The target is a Crp/Fnr family transcriptional regulator from Desulfobacterales, possibly a single domain of the protein. Its site is a surface of β-strands bordered by loops that carry charged side chains.

Target sequence: MPADIQTIKTFELFKDLKPEELEQLAALMHPIRITEGEVLTRRTDPAHSFYVVLSGNYMIYFKEGRAFTLHNRGDIIGMATVITPFRYRGTTVALTDGEVLEIAGDKFLDLIQSDAALGDRLMHRLNDILAERTVFPEGKKPPETVEAD

Starting binder, a 93-residue minibinder: MKLSKEQIDKLERVYRILKKQFEQENDPEDKEGLKSILKFIDELLYNYGSDDSESFPDFGDSAYKYAIEYFLYDLLGIESEDDKELLLLFKKQ

Here is the predicted structure of the unmutated complex.
Amino acid sequence: MPADIQTIKTFELFKDLKPEELEQLAALMHPIRITEGEVLTRRTDPAHSFYVVLSGNYMIYFKEGRAFTLHNRGDIIGMATVITPFRYRGTTVALTDGEVLEIAGDKFLDLIQSDAALGDRLMHRLNDILAERTVFPEGKKPPETVEAD
Amino acid sequence: MKLSKEQIDKLERVYRILKKQFEQENDPEDKEGLKSILKFIDELLYNYGSDDSESFPDFGDSAYKYAIEYFLYDLLGIESEDDKELLLLFKKQ
């Protein structure tokens, strides 16, 4: 079952893409239901699946004990599918029942590599997301200003 | 300081889920990370439900303290302005 184009065009990652680009992406995306307690990624596993949150609350945790939740529609799980060395850096577990869009990582990577303009835009956006997430696990914290509280 | 019933229910659910992950986890580093998260949740639940309140655990300035606190801000829906009372629970020592 391909994803709904009207849904995915609202996500930050896929915003402002051309109709034909959205059709290609939607054809690679399949909605799946997630059950509370289900593991979506495991740290160090080969990264075979990329996910976009539709509903539910998910927690990713890392070896150093850092964790954060992914609970907003459009949140991304599994960027490791297109980033070397293509192994998950964290373990993601569902905290509630929910639904996600799943993309096979190899197909997503193929699309990014086959269309340079689309691929560059998607990778730029993914790198921005990754930079935001690495602030906490590596001790670079926006909370340095918040911690002054 | 009191967590709402909804917040307590969320913490208990998350604890149960993470406890299962901890029991199944074979990597010692992942297991230790989960243990830290579980300990933090357990201390929150204990202090809220205890007739005999004890001082809130001192987590210090370790990097995992900030990760656990940030996770709880997301989970409990606490904004920094709204969380002044909860921040006092973490103790600054």

The strands present target M59, Y61 and V93, and the loops present E36, R43, K63 and L95. All structures and effects described here come from computation, not experiment. Each variant is compared with the reference, the best design up to that point. Replacements are always in the binder.

## Variant 1: D30M/A67V

Binder D30, in helix 2, forms a salt bridge with target R43, and binder A67, in helix 3, rests against target R66. Modelled binding moves upward, and this variant becomes the reference.

In a shifted pose, M30 lies against target R43, Y61, F62 and K63, and V67 meets target A67. A flexible nonpolar chain covering aromatic rings and the stems of basic residues may be worth more than an exposed ion pair, although V67 could share the credit.

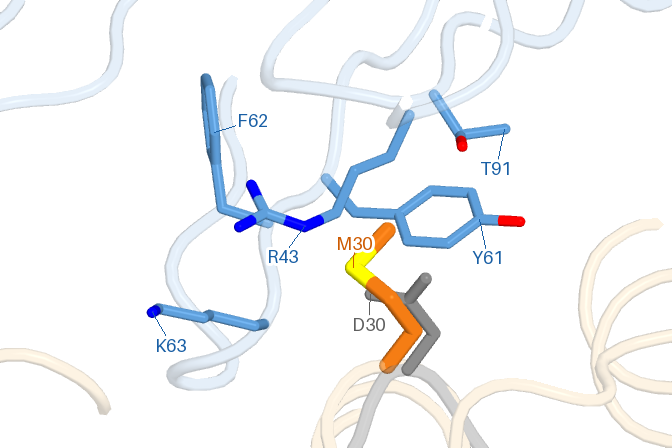
D30M near target R43, Y61, F62 and K63, with the old side chain gray, the new one orange and target residues blue. The close-ups each come from a single predicted structure, whose polar contacts are dashed; the text counts only contacts that most of the models share.

## Variant 2: R16F/E29A

Binder R16, in helix 1, pairs with target E36, while E29, in helix 2, lies against target K63. The predicted effect is unfavorable.

F16 finds no stable partner, A29 still touches K63, and binder R13 loses its packing on E36. Removing charges that complement the target's loops is a plausible cause.

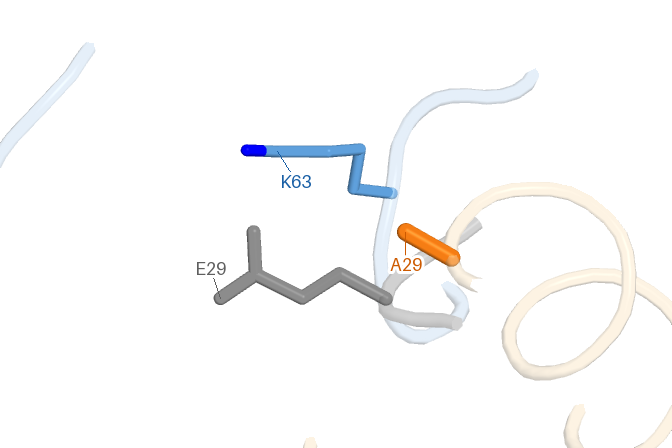
E29A beside target K63.

## Variant 3: I17V/L75F

Binder I17, in helix 1, contacts target E36, V93 and L95, whereas L75, in helix 4, grazes target N57. Computed affinity is roughly conserved, and the reference stands.

The pose shifts, with V17 keeping the same partners and F75 reaching target N57, T69, H71 and L95. The added contacts bring no evident net gain.

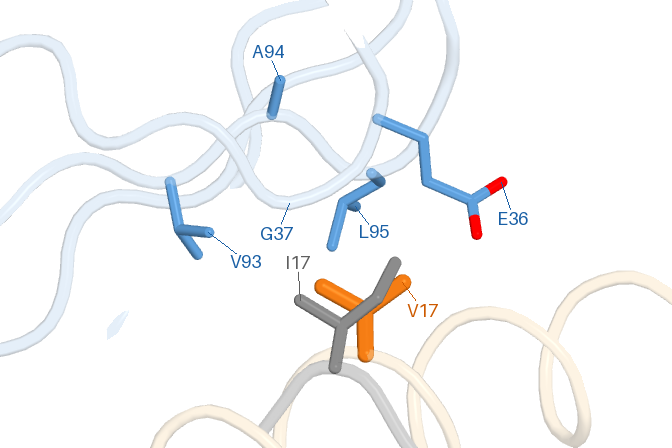
I17V among target E36, G37, V93, A94 and L95.

## Variant 4: I37L/F71K

Binder I37, in helix 2, only brushes target Y61, G65 and A67, and the loop residue F71 sits on target M59. Predicted affinity rises, and both replacements are carried forward.

L37 settles against target Y61 and A67, while K71 makes only glancing contact with target V135. In the altered pose, binder L18 reaches Y61 and binder Y66 hydrogen-bonds to the backbone of target G65. Leucine may fit the strand surface better than β-branched isoleucine, but its effect cannot be separated from that of K71.

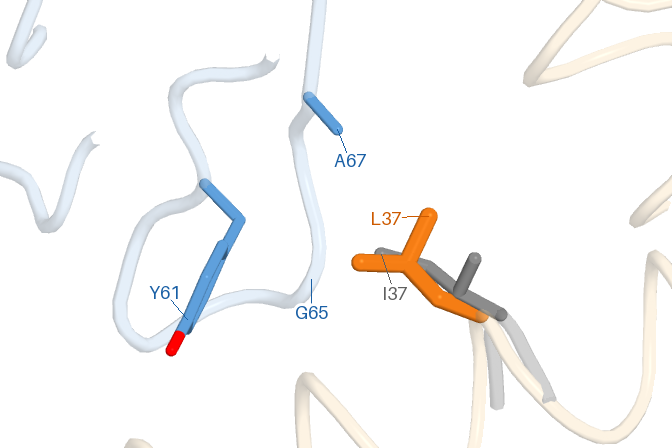
I37L facing target Y61, G65 and A67.

## Variant 5: E69K/D74I

Binder E69, in helix 3, touches target P137 and forms a salt bridge with target K140. Binder D74, in helix 4, hydrogen-bonds to target N57 and contacts T69 and H71. Binding moves downward in the model.

K69 has no lasting contact, I74 scarcely reaches T69, and the binder shifts, losing the bond from its Y66 to target G65. The charge reversal and the loss of a hydrogen-bond acceptor probably both cost something.

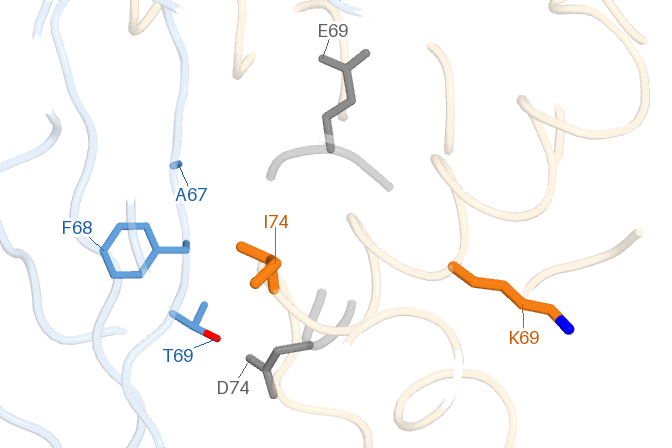
D74I and E69K with target A67, F68 and T69, the old binder superposed on the new pose.

## Variant 6: E29Y/L37R

Binder E29 contacts target K63, and L37 contacts target Y61 and A67. The computed effect is strongly unfavorable.

No reliable pose emerges, so the new contacts are unknown. Arginine may be hard to accommodate on the largely nonpolar patch under position 37, and tyrosine removes a negative charge beside K63.

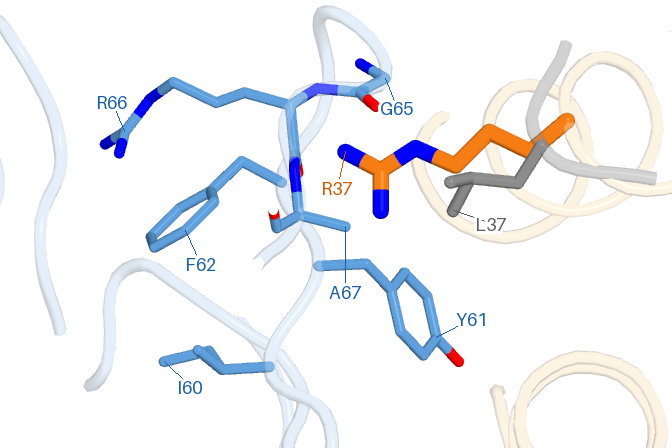
L37R superposed on the earlier design's pose, near target Y61, G65 and A67.

## Variant 7: Q21Y/D74E

Binder Q21, in helix 1, lightly touches target G37, V39, R42, Y61 and V93, while D74 bonds to target N57. Predicted affinity is severely compromised.

The binder cannot be placed with confidence. A ring might crowd the space around position 21, and the longer glutamate might miss N57, but neither idea can be checked against a structure.

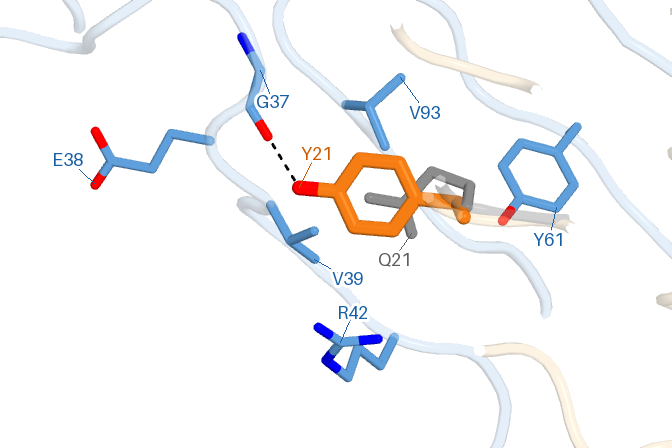
Q21Y with target G37, V39, R42, Y61 and V93.

## Variant 8: R13Y/E29R

Binder R13, in helix 1, forms a salt bridge with target E36 and a hydrogen bond to the backbone of target L95. Binder E29 adjoins target K63. Expected affinity falls sharply.

Here too the model yields no dependable complex. Tyrosine cannot maintain the ion pair, and R29 would put like charges together, so electrostatics may be responsible.

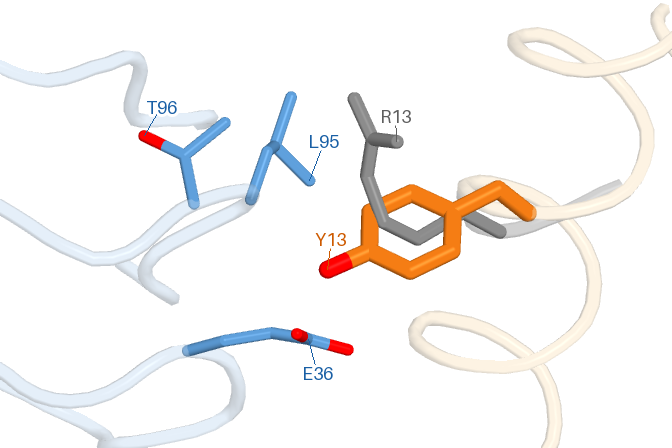
R13Y near target E36, L95 and T96.

## Variant 9: D52N/E81K

Binder D52 and E81 both lie in loops, without persistent target contacts. Modelled binding improves, and the variant becomes the reference.

Neither new residue engages the target, yet the pose changes. Binder Q21 now packs against and hydrogen-bonds to target Y61, and binder L18 trades Y61 for target L95. The R16 salt bridge to target E36 is lost, as is the contact of I17 with target V93. The binder is less negative, but direct contacts of the replaced residues do not explain the gain.

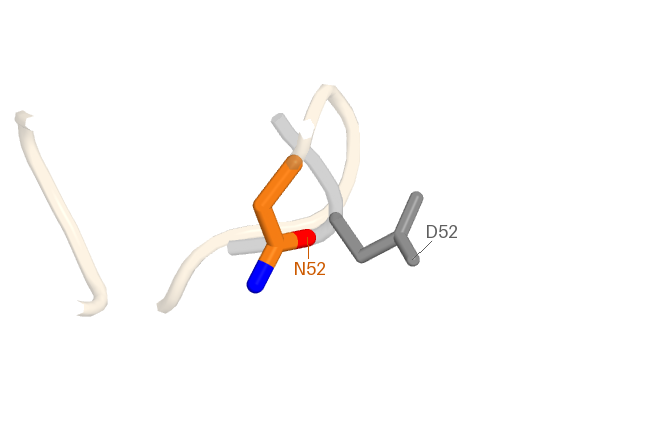
D52N, with no target residue close enough to be drawn.

## Variant 10: D27M/L37Y

The binder loop residue D27 now pairs with target K63, and L37 rests on target M59. The predicted effect is markedly unfavorable.

M27 moves to target R43 and T44. Y37 keeps M59 and hydrogen-bonds to the backbone of target G65 and A67, but the pose shifts and binder Y70 loses its backbone bond to target T69. The lost salt bridge and displacement by the larger ring may outweigh the new bonds.

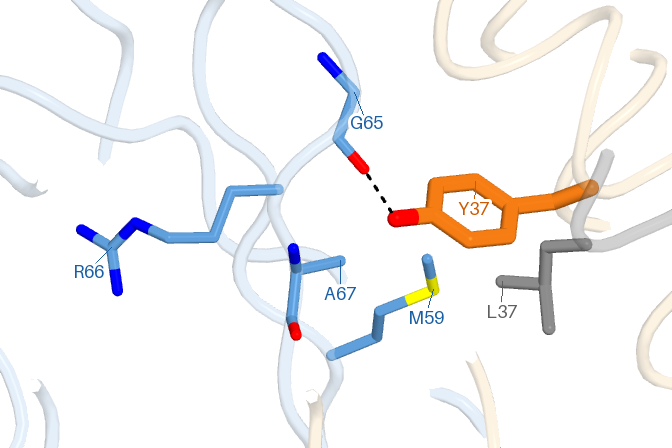
L37Y against target M59, G65, R66 and A67.

## Variant 11: Q21W/E29Y

Binder Q21 hydrogen-bonds to target Y61 and touches V93, and E29 lies against target K63. Computed affinity is greatly reduced.

W21 covers target Y61, T91 and V93 without the hydrogen bond, and Y29 hardly meets K63. Binder L18 leaves target M59, and D27 switches from K63 to R43. Together with variant 7, this suggests that position 21 is poorly suited to aromatic bulk, though neither variant isolates it.

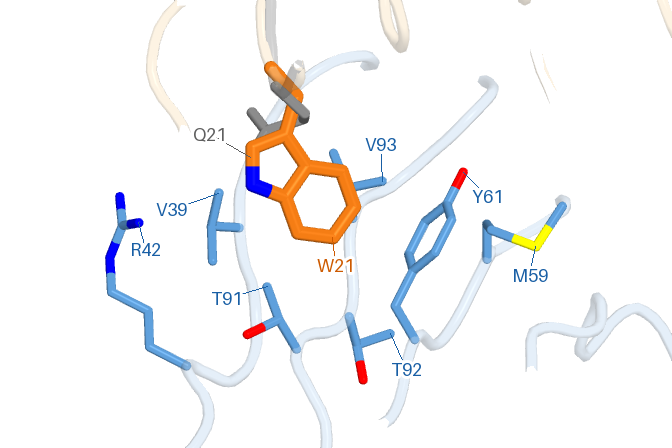
Q21W with target M59, Y61, T91 and V93.

## Variant 12: L34S/Y73H

Binder L34, in helix 2, sits on target Y61, and Y73, in helix 4, skims target H71. Predicted affinity drops steeply.

S34 still touches Y61, while H73 loses contact. The binder repositions, parting its Q21 from Y61 and its L18 from target L95. Serine probably covers the ring too thinly and may also weaken the helix.

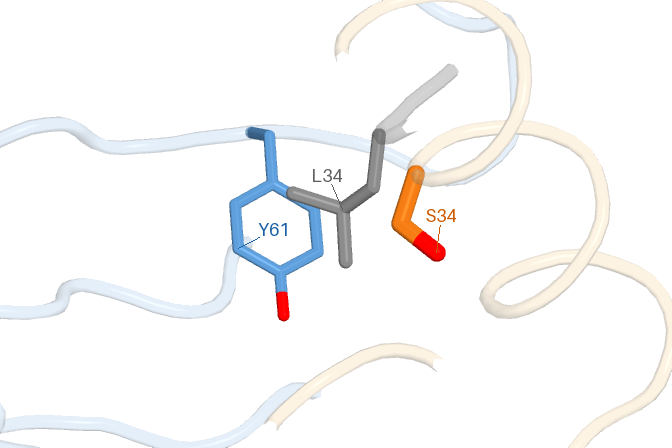
L34S beside target Y61.

## Variant 13: E25A/L37V

The binder loop residue E25 is at the fringe of target Y61, and L37 contacts target M59. In the model, binding moves downward.

A25 has no steady partner, V37 retains M59, and the salt bridge from binder D27 to target K63 disappears. That loss, or the shorter reach of valine, may account for the decline.

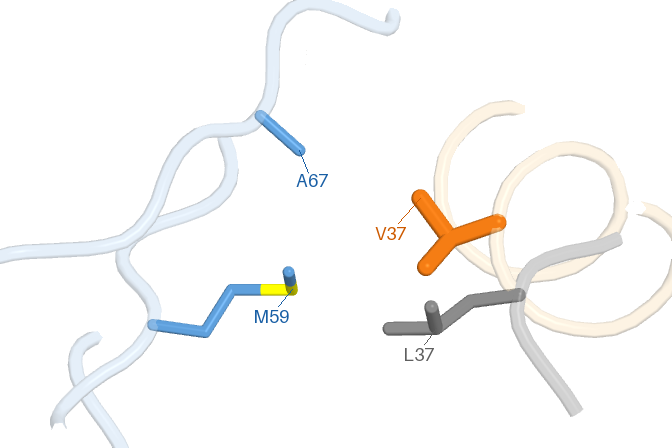
L37V near target M59 and A67.

## Variant 14: E25W/M30F

Binder E25 grazes target Y61, while M30 spans target R43, Y61, F62 and K63. The computed effect is highly unfavorable.

W25 leans on target R42. F30 keeps Y61 and F62 and makes a backbone hydrogen bond with K63, but no longer packs against R43 or K63. Binder D27 again exchanges K63 for R43. A rigid ring may follow this surface less well than methionine, although W25 may also be at fault.

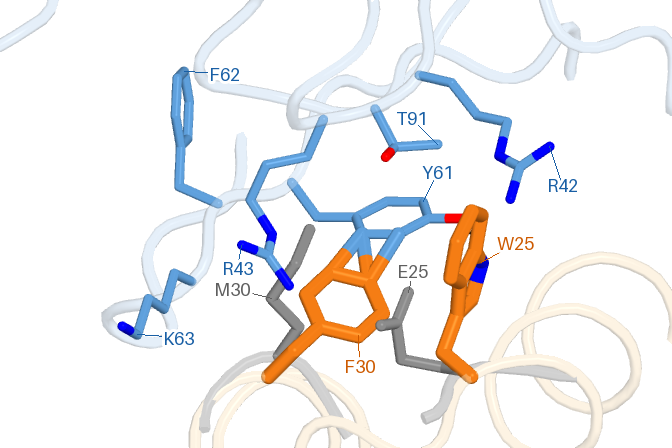
M30F and E25W with target R42, R43, Y61, F62 and K63.

## Variant 15: M30D/K71F

Both replacements restore starting residues. Binder M30 has the contacts just described, and K71 now touches target F68 and makes a backbone hydrogen bond to T69. Predicted affinity is heavily compromised.

D30 regains its salt bridge with target R43 and F71 returns to target M59. The pose shifts, breaking the links from binder R13 to target E36 and from Q21 to Y61. The result agrees with variants 1 and 4 without apportioning the effect between the two positions.

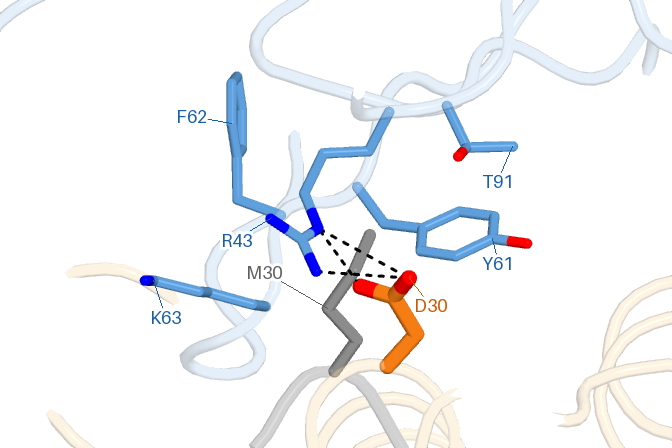
M30D near target R43, Y61, F62 and K63.

## Overall best design

Variant 9 is the best design, carrying D30M/I37L/D52N/A67V/F71K/E81K relative to the start. Its predicted binding is far better than that of the starting binder, and its interface is modelled with confidence.

Final sequence: MKLSKEQIDKLERVYRILKKQFEQENDPEMKEGLKSLLKFIDELLYNYGSDNSESFPDFGDSAYKYVIEYKLYDLLGIESKDDKELLLLFKKQ

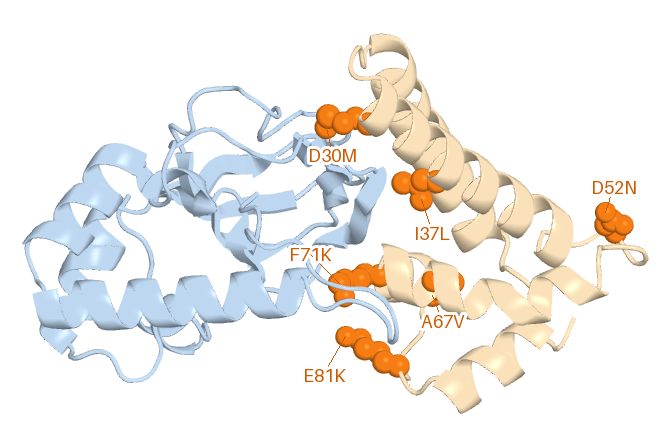
The final complex, with the target pale blue, the binder pale orange and side chains that differ from the start as orange spheres.

## What the predictions favor

Because replacements came in pairs, preferences at single positions remain inferences. At the center, the predictions favor aliphatic side chains: binder V14, I17 and L18 around target L95, L18 and L37 on M59, L34 on Y61, and a flexible M30 across R43, Y61, F62 and K63. Glutamine at binder position 21 adds a hydrogen bond to target Y61.

At the edges they favor complementary polar groups: binder R13 opposite target E36, acidic D27 and E29 beside K63, and D74 at N57. Binder Y70 and K71 hold target T69 through backbone hydrogen bonds.

The predictions disfavor variants with aromatic residues at binder positions 13, 21, 30 or 37, smaller residues at 34 or 37, arginine at 37, or loss of the acids near target K63. Extra contacts are no assurance of stronger predicted binding, particularly when existing ones are displaced.